The target is an SDR family NAD(P)-dependent oxidoreductase from Colwelliaceae.

Target sequence: MSVSIIGCGWLGQVLAQCLLASGSKVIASYQSPQSHEKLNELNIPNCQLILPIIGDVTSYRSLDDLTVFDRELFEQDVMIIAIPPQLKKGRVDYPLKIQQLVHLAELGETKHIILLNSTAIYNGLAGNVDETTPLDLNAEKVTSLLAAEQAIKAFTKRTHILRLAGLVGPNRHPGKFLQAARIFTNASAAVNLVHQDDVVSILLQLIEHTNTDNQQSIYNVVSNTDSDRQHYYQTAAQALNLPQPQFALEAEVTSGKKIIGTKLREQLAYQYQHDDLLAWLSDSSAVLAKE

Starting minibinder sequence: MSNPAYEEQKKYFEEFMDVVLNGDAKELKEFQEDAFPILPDPPKDMTAEDKRIRGKYILDFYLEDGLISKEEYDEYMAKLNALS

All structures and outcomes here are computed predictions, not laboratory measurements.

## Candidate 1

The starting design, our first reference, has no reliable placement on the target, so its contacts are unknown. What does the binder loop mutation Ile38→Leu do?

Result: Predicted affinity is essentially unchanged. Exchanging these similar hydrophobic side chains leaves the placement uncertain, and the reference stays.

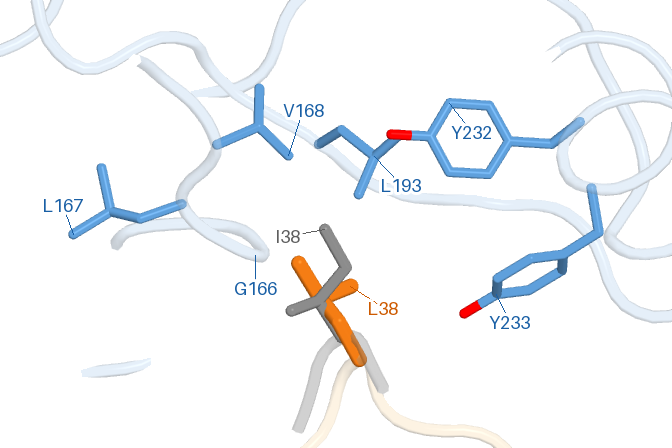
Ile38→Leu, with the old side chain gray and the new one orange, near target Val168, Leu193, Tyr232 and Tyr233 in blue. Throughout, dashed lines are the polar contacts of just the one model drawn; a bond that most other predictions lack is treated as absent in the text.

## Candidate 2

Binder Glu49, in helix 3, has no known partner. How does Glu49→Leu fare?

Result: The mutation is predicted to be harmless but no help, and is dropped. Docking remains unresolved.

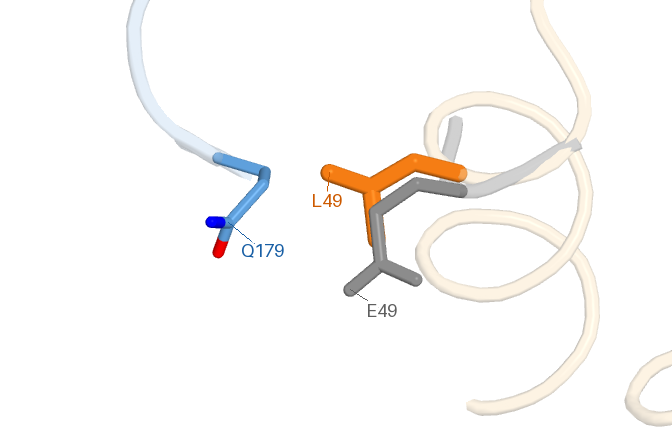
Glu49→Leu beside target Gln179.

## Candidate 3

What happens when Ile53→Leu and Asp65→Gln alter two binder helix 3 residues whose contacts are unknown?

Result: The pair underperforms in silico and is discarded. No dependable structure explains why, and neither mutation can be blamed alone.

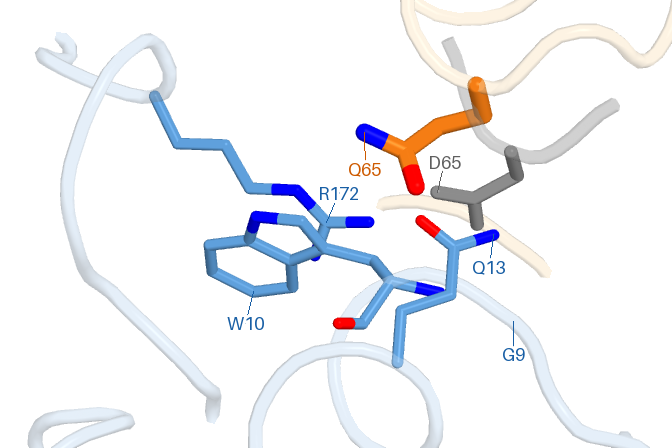
Asp65→Gln with target Gly9, Trp10, Gln13 and Arg172.

## Candidate 4

Asp45→Pro, in a binder loop, and Glu72→Leu, in helix 4, remove two acids with no established contacts. What follows?

Result: Predicted affinity holds about level, and neither is kept. The Pro45 backbone hydrogen-bonds to target Arg182, while binder Leu72 finds no consistent partner.

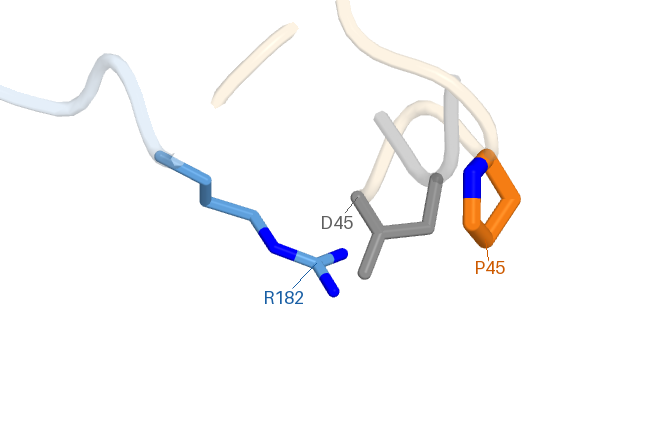
Asp45→Pro beside target Arg182.

## Candidate 5

Binder Asp65 still has no defined contacts. What does Asp65→Glu, a longer side chain of equal charge, do?

Result: The candidate roughly ties the reference in silico and still lacks a reliable placement. Aspartate stays.

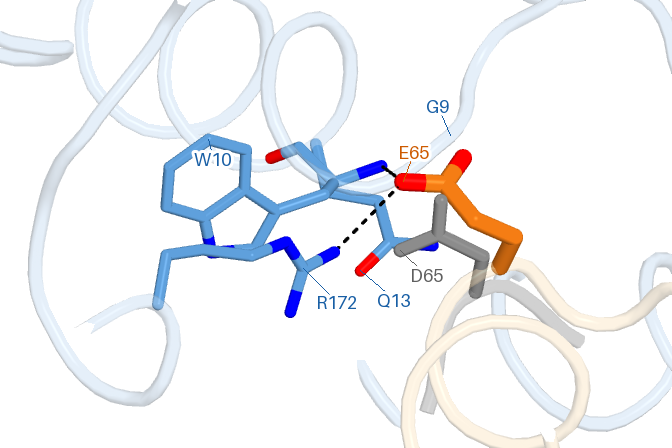
Asp65→Glu with target Gly9, Trp10, Gln13 and Arg172.

## Candidate 6

How does the binder respond to Ala5→Asp in helix 1 plus Leu39→Ile in a loop, both at sites with unknown contacts?

Result: Predicted affinity increases, making this the reference. Binder Asp5 hydrogen-bonds to target Gln31, rests against Leu51 and forms salt bridges with Arg91 and Lys97, though the target's like-charged Asp93 is close. Binder Ile39 meets target Phe177. Charge pairing and hydrophobic contact may both contribute, but their effects are not separated.

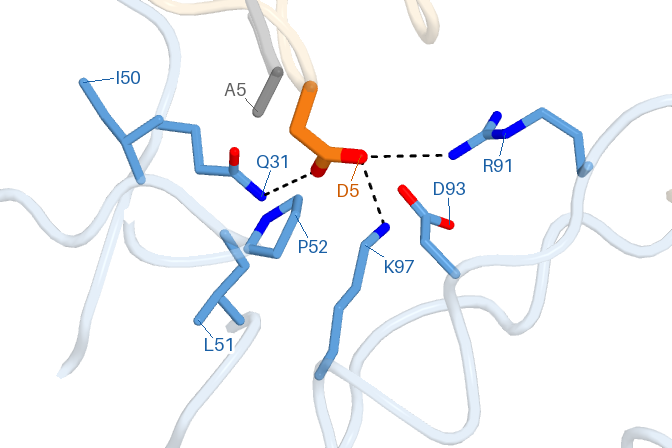
Ala5→Asp among target Gln31, Leu51, Arg91, Asp93 and Lys97.

## Candidate 7

Binder Phe61, in helix 3, lies against target Arg172. What is the effect of Phe61→His?

Result: It is predicted to be neutral, so phenylalanine remains. Histidine keeps the contact and adds a hydrogen bond to that arginine. Elsewhere, binder Tyr12 replaces Glu8 against target Arg91, and binder Ile38 leaves target Tyr232, so gains and losses may cancel.

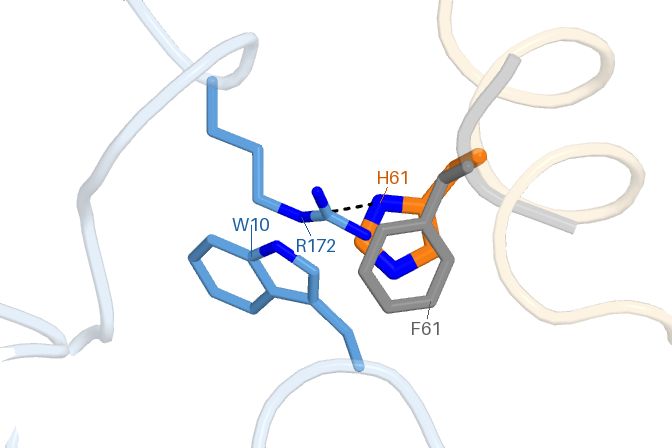
Phe61→His with target Trp10 and Arg172.

## Candidate 8

Binder Glu33, in helix 2, only grazes target Lys141. How does Glu33→Ile compare with the reference?

Result: It is expected to reduce affinity and is rejected. The binder no longer docks reliably. So faint a contact hardly explains this, although the acid may offer longer-range attraction.

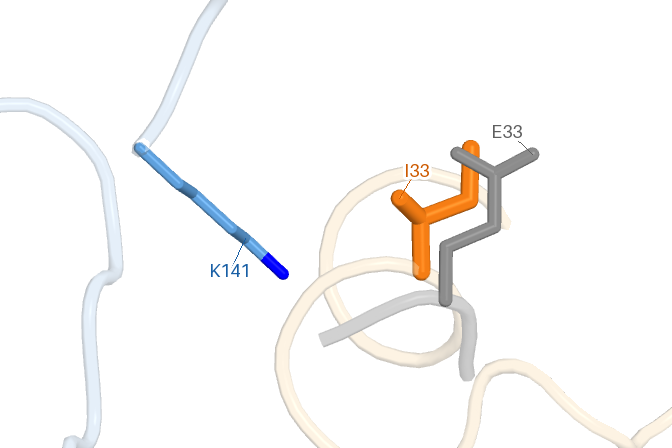
Glu33→Ile beside target Lys141.

## Candidate 9

In helix 3, binder Asp50 forms a salt bridge with target Arg182, and binder Phe61 touches target Arg172. What do Asp50→Tyr and Phe61→Leu do together?

Result: Predicted affinity decreases sharply, and the reference stands. The placement becomes uncertain. Losing the salt bridge is a plausible cause, but removing the ring at binder position 61 could also matter.

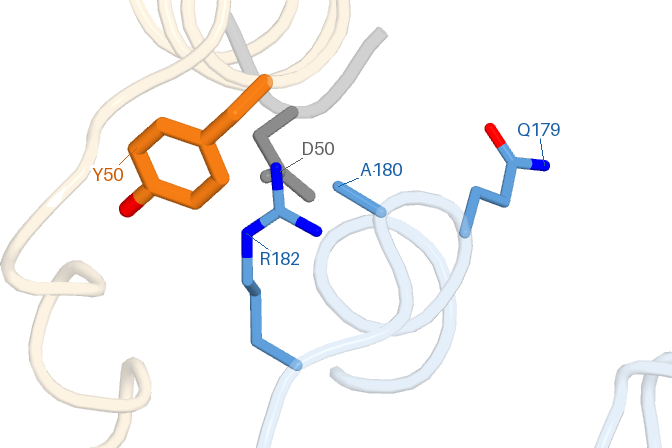
Asp50→Tyr with target Gln179, Ala180 and Arg182.

## Candidate 10

Binder Asp5 hydrogen-bonds to target Gln31 and pairs with target Arg91 and Lys97. What comes of Asp5→His?

Result: The mutation is predicted to be harmful, so aspartate stays. Histidine contacts target Ile50 and Leu51, hydrogen-bonding to the latter's backbone, but both salt bridges vanish. Binder Asn3 also loses its hydrogen bond to target Gln31. This basic patch appears to prefer a negative charge.

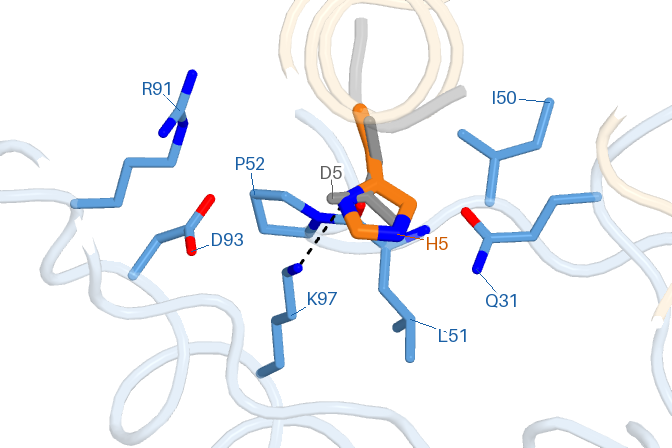
Asp5→His among target Gln31, Ile50, Leu51, Arg91 and Lys97.

## Candidate 11

Binder Asp34, in helix 2, touches target Lys88 and forms a salt bridge with target Lys141. How does Asp34→Tyr perform?

Result: It underperforms in silico and is set aside. Tyrosine reaches target Leu87 and Ala120 and hydrogen-bonds to Lys141, while binder Tyr57 loses contact with target Arg172. Added contacts, here and elsewhere, apparently cannot repay that loss and the missing charge pair.

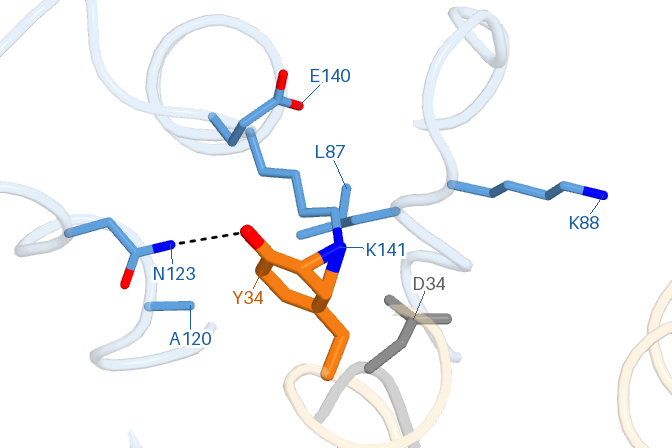
Asp34→Tyr with target Leu87, Lys88, Ala120 and Lys141.

## Candidate 12

Binder loop residue Ile38 nestles against target Val168, Leu193 and Tyr232, and its backbone hydrogen-bonds to target Tyr233. What does Ile38→Asp do?

Result: Predicted affinity increases greatly, and this becomes the reference. Aspartate keeps the target Val168 and Tyr233 contacts and adds a salt bridge to target Arg172. Binder Phe36 now touches that arginine, and the binder Ile39 backbone hydrogen-bonds to target Arg229. A site that looks hydrophobic probably rewards an acid because a positive charge is within reach, which neither isoleucine nor leucine can pair with.

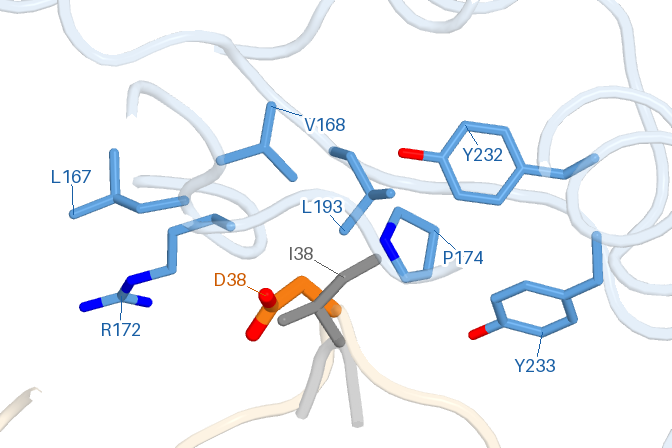
Ile38→Asp among target Val168, Arg172, Leu193, Tyr232 and Tyr233.

## Candidate 13

Binder Asp34 still touches target Lys88 and pairs with target Lys141. What about Asp34→Glu?

Result: The mutation is predicted to be harmless, without a clear gain, and is not adopted. Glutamate preserves the salt bridge and hydrogen-bonds to the backbone of target Leu87 and Lys88. Set beside the tyrosine result, this suggests charge matters more than exact length.

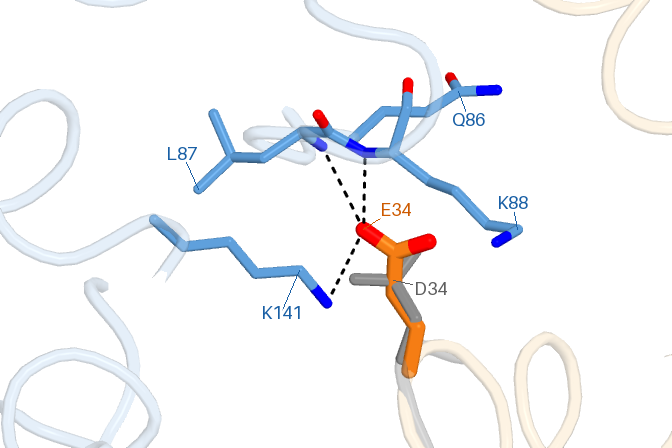
Asp34→Glu with target Gln86, Leu87, Lys88 and Lys141.

## Candidate 14

Binder Glu64, in helix 3, leans on target Trp10, and its backbone hydrogen-bonds to target Gln13. How does Glu64→Asp fare?

Result: It outperforms the reference in silico and replaces it. The backbone hydrogen bond persists, while the tryptophan contact disappears. No new contact explains the gain, though withdrawing a charge from the aromatic ring might help.

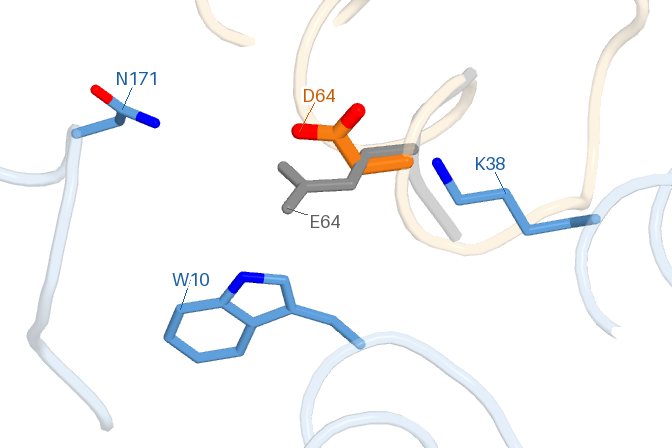
Glu64→Asp with target Trp10, Lys38 and Asn171.

## Candidate 15

Binder Ala35, in helix 2, makes no lasting target contact. What follows from Ala35→Glu?

Result: Predicted affinity decreases, so alanine stays. Glutamate merely brushes target Gln86 and Arg172, while binder Asp34 loses its packing against target Lys88. The larger side chain may disturb its neighbor without gaining a firm partner.

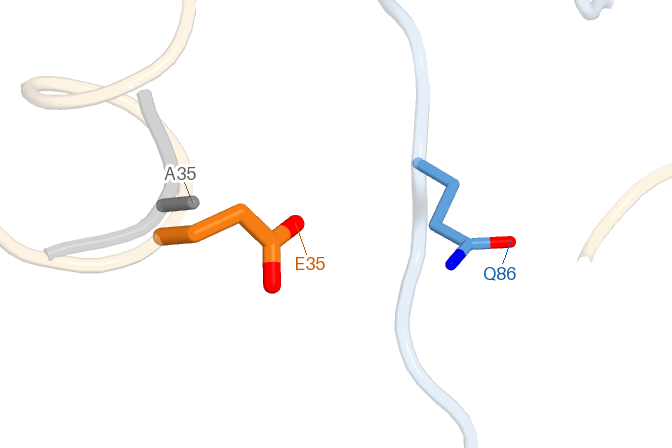
Ala35→Glu beside target Gln86.

## What the predictions favor

The best design is candidate 14, carrying Ala5→Asp, Ile38→Asp, Leu39→Ile and Glu64→Asp. It far outperforms the start in silico and has a confidently modelled interface.

Final sequence: MSNPDYEEQKKYFEEFMDVVLNGDAKELKEFQEDAFPDIPDPPKDMTAEDKRIRGKYILDFYLDDGLISKEEYDEYMAKLNALS

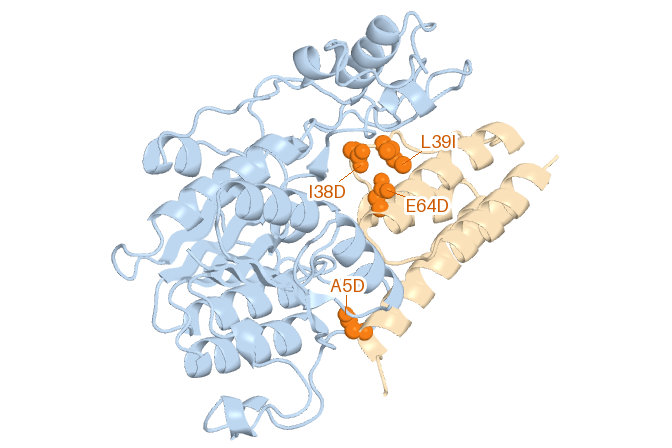
The final complex, with the target pale blue, the binder pale orange and side chains that differ from the start as orange spheres.

The predictions favor acids placed beside the target's basic residues. In the final model, binder Asp5, Asp34 and Asp41 pair with target Lys97, Lys141 and Arg229, respectively, and binder Asp45 and Asp50 share target Arg182. Binder Asp38 brings the largest predicted gain, although its salt bridge to target Arg172 is not seen in the final model. Binder position 34 accepts either acid, whereas position 64 prefers the shorter one.

Nonpolar and aromatic side chains supply packing, though most are not tested individually. Binder Ile39, Pro40, Ile53 and Tyr57 gather around target Phe177, binder Phe36 and Tyr57 meet target Arg172, and binder Phe61, where histidine is tolerated, ends up against target Trp10.

The predictions argue against trading charge-paired acids for rings at binder positions 5 and 34, and possibly 50. They also disfavor isoleucine at 33, glutamate at 35, and leucine at 53 combined with glutamine at 65. Negative charge alone is not enough: it is expected to enhance affinity where it can reach a complementary partner.